# Recognizing a Bacterial Thioredoxin with a Helical Minibinder

A surface that mixes aromatic rings, exposed backbone and flexible positive charges poses several chemical problems at once. A partner must cover the nonpolar groups, replace the water it strips from the polar ones, and accommodate the charges. Here that surface belongs to thioredoxin from a Lentimicrobiaceae bacterium, and the partner is a 63-residue minibinder. Every structure and outcome below reflects a computational prediction, not a laboratory measurement.

Target sequence: MKKIFVLVLTAIMLASCGGSKKEKSANNTQQENAVEDNTYVKSLDYKTFVKKVWDIERYPDSFAYQGKLPCIIDFYADWCGPCKKVAPIMEEMAQKYEDEIIVYKVNVDKEQKLPTIFKVRNIPTVFFFPTDGQPLSQVGALSKEEYENLINKHLIK

Starting binder: MDEEFERLIKEAKEAGLSKFDIYLIQNAYENIPKYGDDKEEMKKRQKEAVKEEIEKARKRREQ

The binder's second helix sets F20 and L24 against an aromatic patch comprising target W54, F63, F118 and F127. Binder Y23, N27 and N31 hydrogen-bond to the target backbone at P135 and S137. Binder D21 and the third helix meet a target loop bearing K119, R121 and N122. Each design is compared with the parent sequence, meaning the best one so far, and its mutations carry forward only if it does better.

## 1. Y35G

Predicted binding is essentially unchanged by Y35G. This binder loop position has no stable contact with the target as either tyrosine or glycine, which may explain why an entire aromatic ring is dispensable. The starting binder remains the parent sequence.

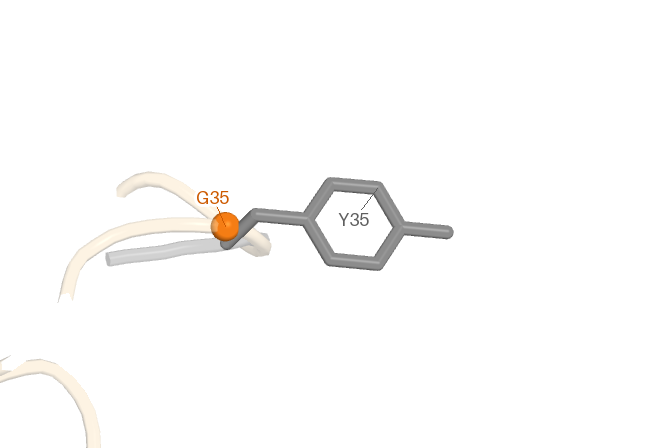
Y35G is shown with the old binder laid onto the new pose and no target residue near enough to draw; close-ups show old side chains in gray, new ones in orange and target residues in blue. The close-ups each come from a single predicted structure, whose polar contacts are dashed; some don't hold up in repeat predictions, and the text doesn't count them.

## 2. P33K

P33K brings a large predicted gain and is carried forward. The proline, in a binder loop, only grazes target Q138, V139 and L142. K33 forms a backbone-to-backbone hydrogen bond with target V139 and rests against G140, while binder N31 gains its own backbone bond to V139.

Proline restricts backbone geometry and has no amide hydrogen, so replacing it plausibly lets the loop settle against the target chain. Because the new bonds involve the main chain, the gain need not reflect lysine's charge.

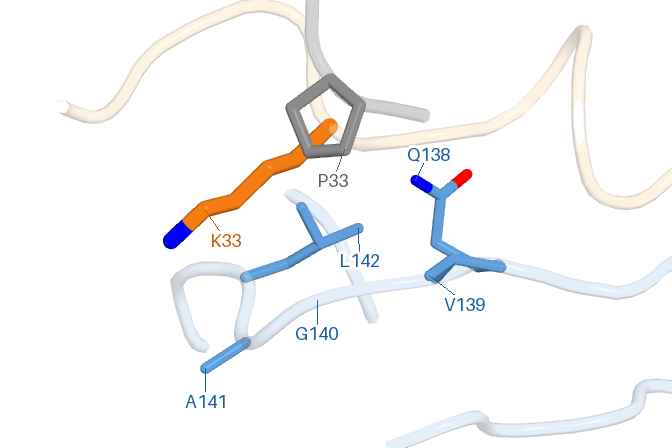
P33K is shown with target Q138, V139, G140, A141 and L142.

## 3. N27Q

Computed binding goes down sharply with N27Q. In the binder's second helix, N27 touches target L136 and hydrogen-bonds to the backbone and side chain of S137. Glutamine preserves these interactions and even adds a bond to the target P135 backbone. However, binder N31 and K33 lose their backbone bonds to target V139, and K33 leaves G140. The extra methylene may satisfy its own neighbors at the price of displacing the loop.

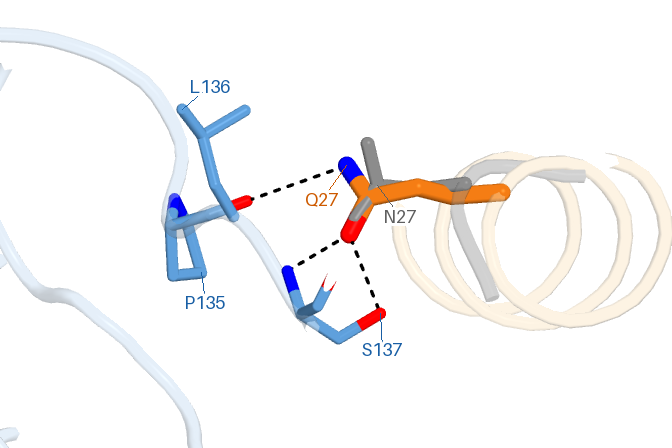
N27Q appears beside target P135, L136 and S137.

## 4. E53N and K56R

Together, E53N and K56R are predicted to destabilize the complex severely. Both lie in the binder's third helix, where E53 forms a salt bridge with target K119 and K56 has no lasting partner. The variant cannot be placed reliably on the target, so its contacts are unknown. Losing the negative charge is a reasonable suspect, although neither mutation is tested alone.

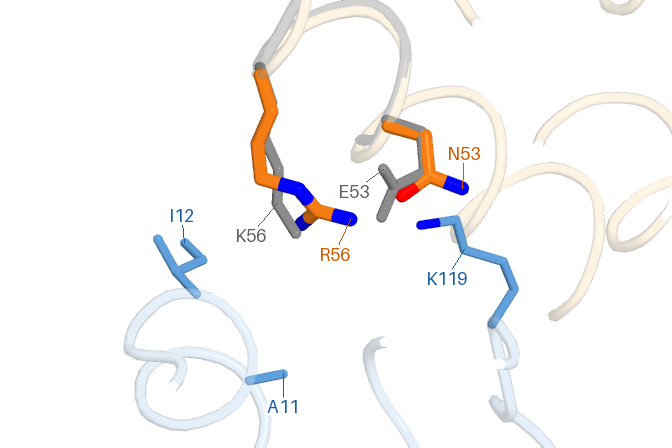
E53N and K56R are laid onto the earlier design's pose, with target A11, I12 and K119.

## 5. N27F

The N27F design is predicted to bind far more weakly. Phenylalanine cannot reproduce asparagine's side-chain hydrogen bonds to target S137, and it needs more room. Either difference could matter, but no dependable bound arrangement emerges to distinguish them.

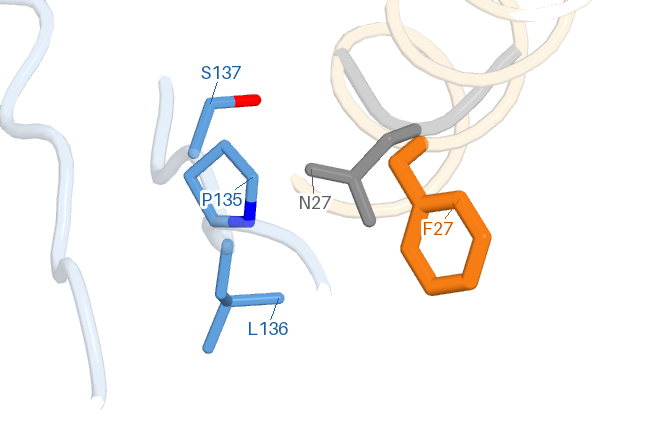
N27F is overlaid on the earlier pose beside target P135, L136 and S137.

## 6. N27I

N27I causes a large predicted loss. Isoleucine is much closer to asparagine in size than phenylalanine is, yet the binder's placement is again uncertain. Bulk alone therefore seems an incomplete explanation: a branched hydrocarbon probably suits the polar groups of target S137 poorly.

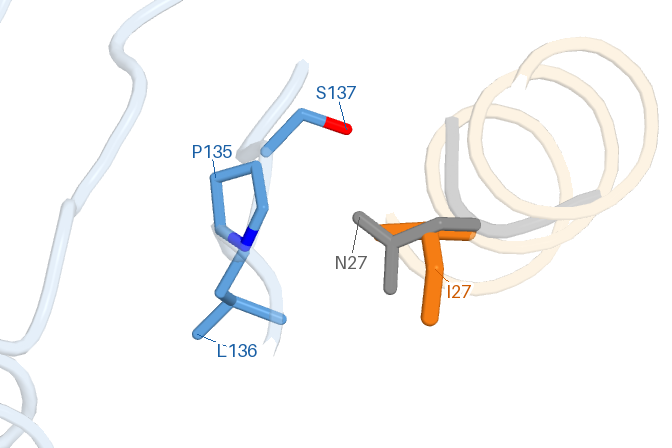
Target P135, L136 and S137 accompany N27I, laid onto the earlier pose.

## 7. R45Y

With R45Y, predicted binding is greatly reduced. Arginine reaches from the binder's third helix to lie against target N122 and hydrogen-bond to it, whereas tyrosine only brushes that residue. Binder M42 also loses its packing and backbone hydrogen bond with N122, and binder K33 loses contact with target G140. The flexible arginine may help position this whole end of the interface in a way that a rigid ring cannot.

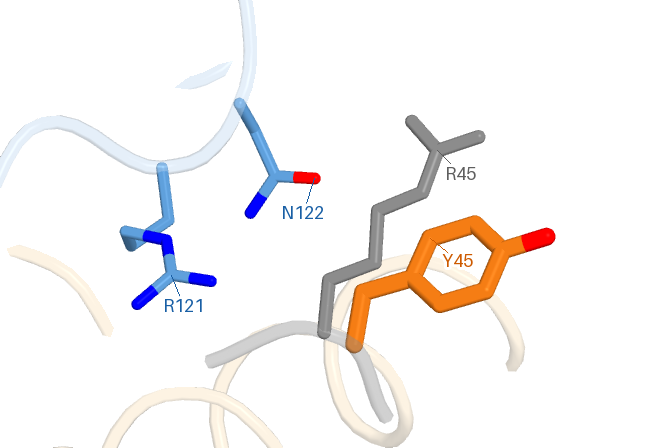
R45Y is shown with target R121 and N122.

## 8. L24F

L24F is predicted to destabilize the complex substantially. Both side chains at this second-helix position contact target F118, K119 and F127, but their surroundings change. Binder F20 trades target Q134 and P135 for D61 and S62, binder I25 meets target K119, and binder R45 loses its packing against target N122. The larger ring appears to shift the binder's seating, suggesting that an aromatic patch does not necessarily favor another aromatic group.

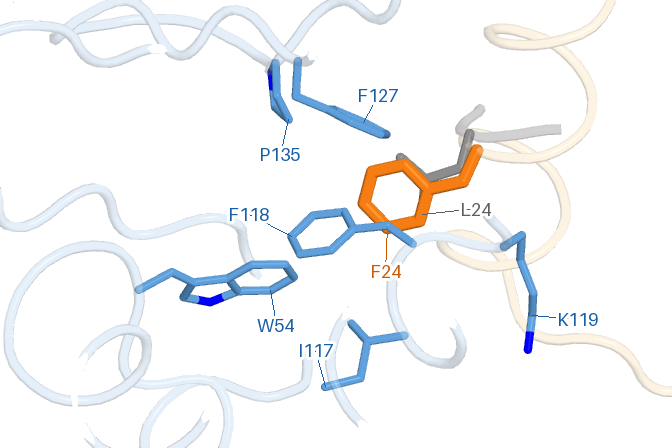
L24F appears among target W54, I117, F118, K119, F127 and P135.

## 9. D21W and N27W

A large predicted loss follows from combining D21W and N27W. In the parent sequence, these second-helix residues supply a salt bridge to target K119 and hydrogen bonds to target S137, respectively. The variant has no well-defined position on the target. Exchanging compact polar groups for bulky indoles could disrupt either site, and the effects cannot be separated.

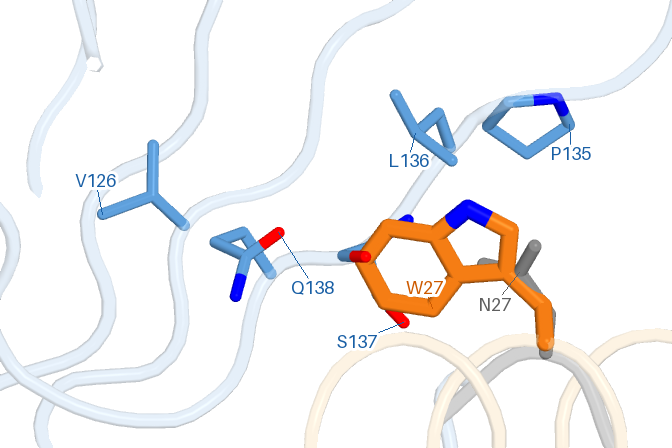
N27W is laid onto the earlier pose, with target V126, P135, L136, S137 and Q138.

## 10. I25L and Q46M

Predicted binding is improved by I25L with Q46M, and both join K33 in the parent sequence. In the binder's second helix, L25 packs against target K119, which isoleucine scarcely reached. In the third, M46 gives up glutamine's hydrogen bond to target N122 and only skims K119, R121 and N122.

Leucine may fit better against the hydrocarbon stem of the lysine, and it generally favors helices more than isoleucine does. Neither mutation can be credited individually, but the pair shows that a predicted gain can accompany the loss of a hydrogen bond.

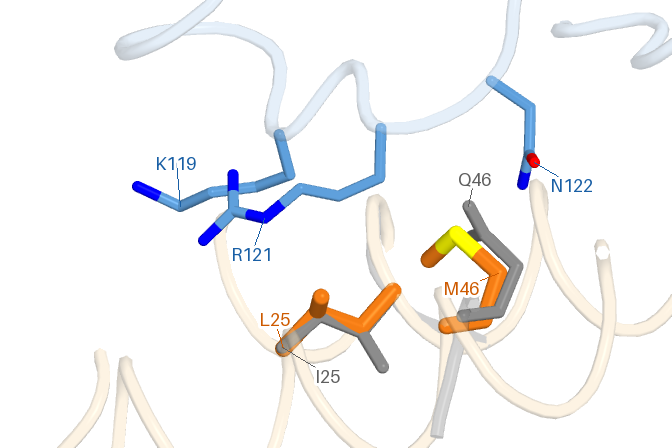
I25L and Q46M are shown with target K119, R121 and N122.

## 11. K44R

K44R leaves computed binding about where it was. This third-helix position keeps its positive charge, and neither side chain engages the target consistently. The parent sequence retains K44.

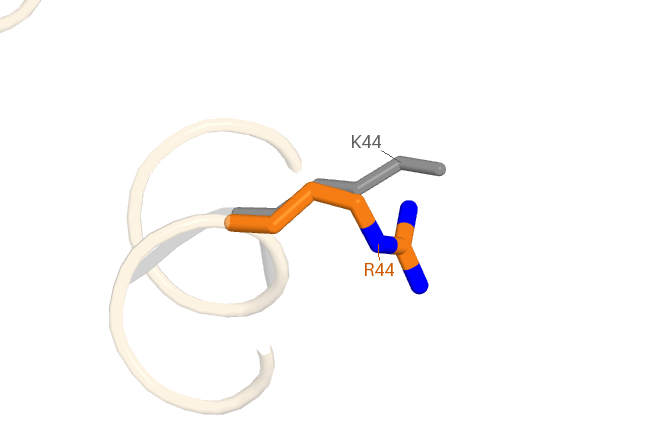
K44R is shown with no target residue close enough to draw.

## 12. Y29F and E62A

The combination of Y29F and E62A gives no appreciable predicted gain or loss. It removes a hydroxyl from the binder's second helix and a carboxylate from its third. Neither position makes a persistent target contact before or after, and neither mutation is kept.

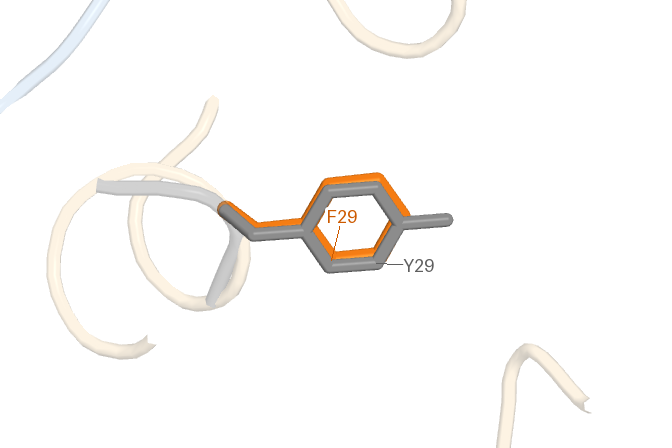
Y29F appears without target residues, as none lies near enough.

## 13. I32N

Computed binding falls steeply with I32N. Both versions of this binder loop residue contact target V139. Elsewhere, binder K33 gains contact with target L142 and binder M46 with V139, while target N122 loses its hydrogen bond to the binder's M42 backbone and its packing with R45. A polar amide is probably a poorer neighbor for valine than isoleucine is, so a contact can persist while its chemical value declines.

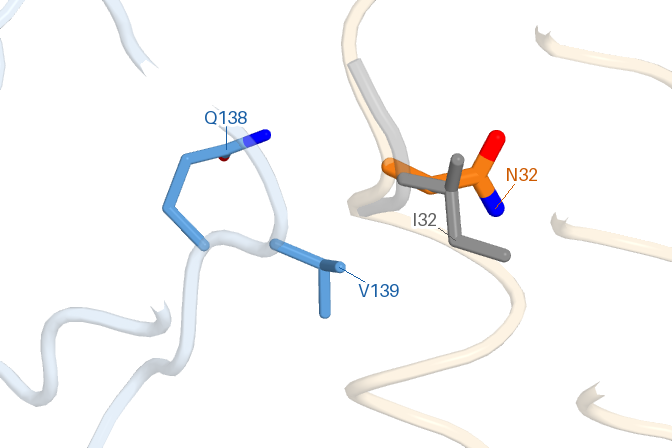
I32N is shown beside target Q138 and V139.

## 14. L24N and M42Y

The design carrying L24N and M42Y is predicted to bind much more weakly. In the parent sequence, L24 lies against target F118, K119 and F127, while M42 in the third helix meets target N122 and G140. An amide may be costly to bury among aromatic rings, and tyrosine may fit poorly where methionine can bend. With paired mutations and no trustworthy bound structure, both remain conjectures.

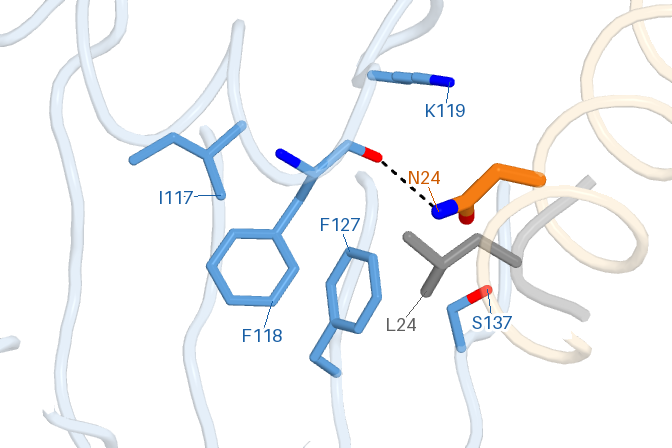
L24N appears with target I117, F118, K119, F127 and S137.

## 15. F20M and M42V

Pairing F20M with M42V greatly reduces predicted binding. Binder F20 normally spans target W54, F63, F118, Q134 and P135, and methionine lacks its broad, flat face. Valine at binder position 42 has less reach toward target N122 and G140. Lost packing at either end could be responsible, but the prediction does not settle on a binding mode.

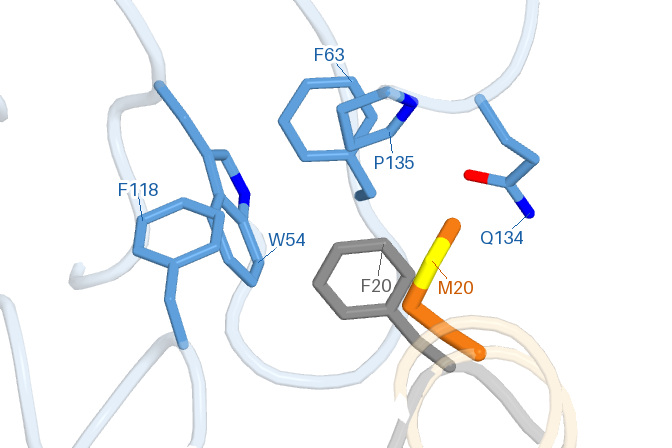
F20M is overlaid on the earlier pose among target W54, F63, F118, Q134 and P135.

## 16. L25K and N31T

L25K and N31T together produce a heavy predicted loss. The first puts a positive charge where binder L25 touches target K119. The second places a β-branched residue where binder N31 contacts target Q138 and bonds to the backbones of S137 and V139. Charge repulsion and altered geometry at the helix end are both plausible, though the variant's interface is too uncertain to support either.

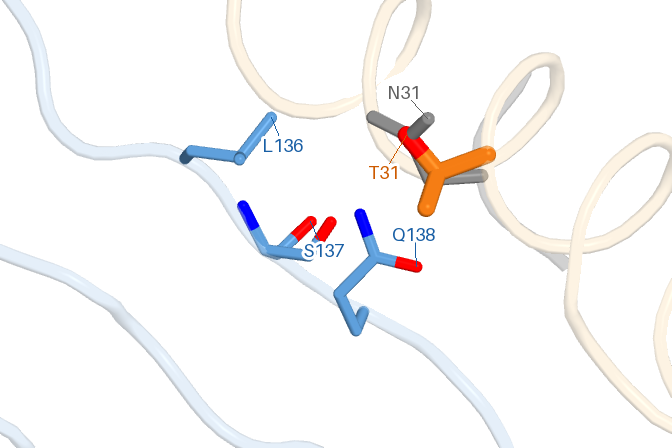
N31T is laid onto the earlier pose beside target L136, S137 and Q138.

## 17. A28R and E52L

With A28R and E52L, computed binding goes far down. Binder A28, in the second helix, lightly touches target S137 and V139, so arginine may be too large for the available space. Leucine at position 52 cannot maintain the third helix's salt bridge to target R121. No reliable complex is obtained, and the contribution of each mutation is unresolved.

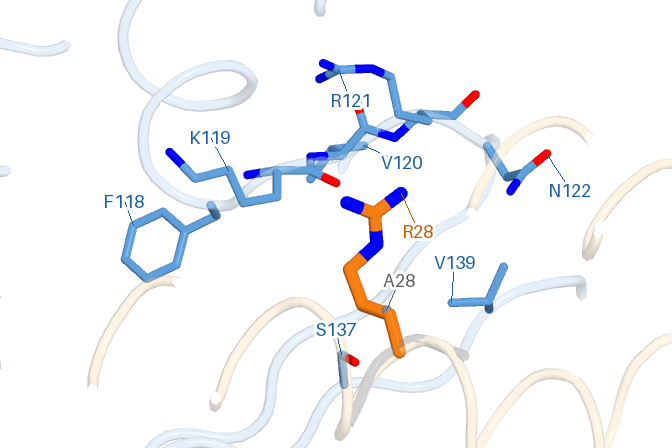
A28R is overlaid on the earlier pose, with target F118 through N122, S137 and V139.

## 18. N27M and K33W

Predicted binding is reduced by N27M with K33W. M27 lies along target P135, L136 and S137 without asparagine's hydrogen bonds. W33 retains neither the backbone bond to target V139 nor the contact with G140, and binder Y23 loses its packing against target P135.

The loop contact evidently does not follow automatically from the absence of proline. The loss is milder than in the other designs that replace N27, perhaps because methionine is adaptable, but the contacts do not explain the difference and the mutations are not separated.

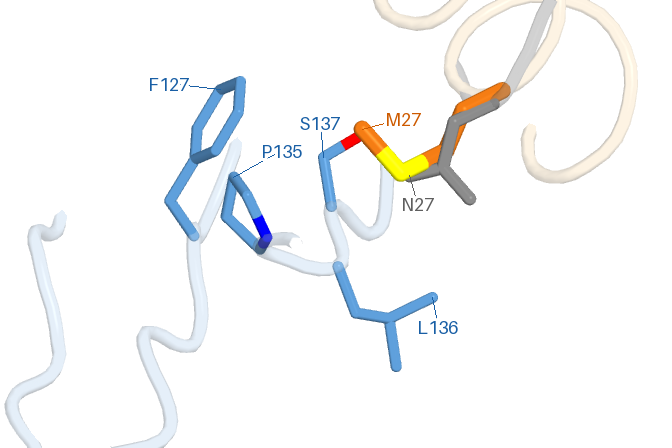
N27M is shown with target F127, P135, L136 and S137.

## 19. Y23R and K33L

Y23R combined with K33L is predicted to destabilize the complex strongly. In the parent sequence, Y23 in the second helix covers target Q134 and P135 and hydrogen-bonds to the P135 backbone, while K33 engages target V139 and G140. Arginine may be a poor substitute for the ring and its hydroxyl, or leucine may disturb the loop. The variant's placement is doubtful, leaving both possibilities open.

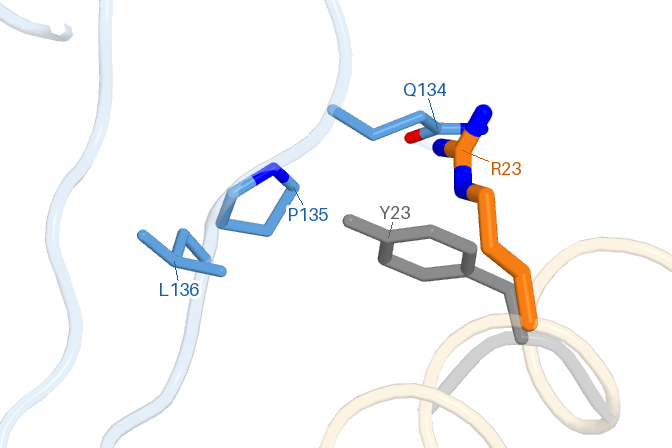
Y23R is laid onto the earlier pose beside target Q134, P135 and L136.

## What the target asks of a binder

The best sequence overall is design 10, which carries P33K, I25L and Q46M. Its interface is modelled with confidence, and its predicted binding is greatly improved over that of the starting binder.

Final binder: MDEEFERLIKEAKEAGLSKFDIYLLQNAYENIKKYGDDKEEMKKRMKEAVKEEIEKARKRREQ

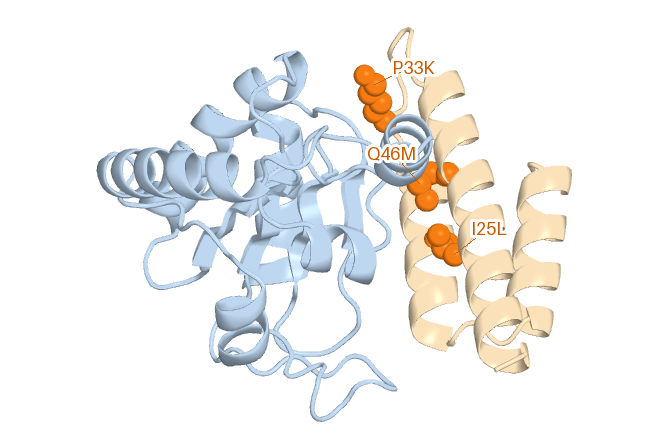
The final complex shows the target in pale blue and the binder in pale orange, with side chains that differ from the start as orange spheres.

The predictions favor a binder that follows the target backbone from P135 to G140. Binder Y23, N27 and N31 supply hydrogen bonds along this stretch, and the short amide of N27 does better than every replacement tried. In the adjoining loop, nonpolar I32 suits target V139, and lysine in place of proline at position 33 permits backbone pairing.

Over the aromatic patch, the favored arrangement has phenylalanine at binder position 20 and a medium-sized aliphatic residue, leucine, at 24. At the target's basic loop, it sets acidic D21 and E53 against K119, E52 against R121, and the long, flexible M42 and R45 against N122. Binder L25 and M46 are favored as a pair. The evidence is most direct at positions 24, 27, 32, 33 and 45, where single mutations isolate the effect; the other preferences rest on contacts and paired changes.

Binder positions 29, 35, 44 and 62 tolerate the substitutions tried. At the interface, the predictions argue against proline at 33, extra bulk at 24 or 27, a polar amide at 32 and tyrosine at 45, and more tentatively against removing the acidic partners of target K119 and R121. Above all, they disfavor a new local contact that comes at the expense of backbone pairing with target V139 or packing around N122.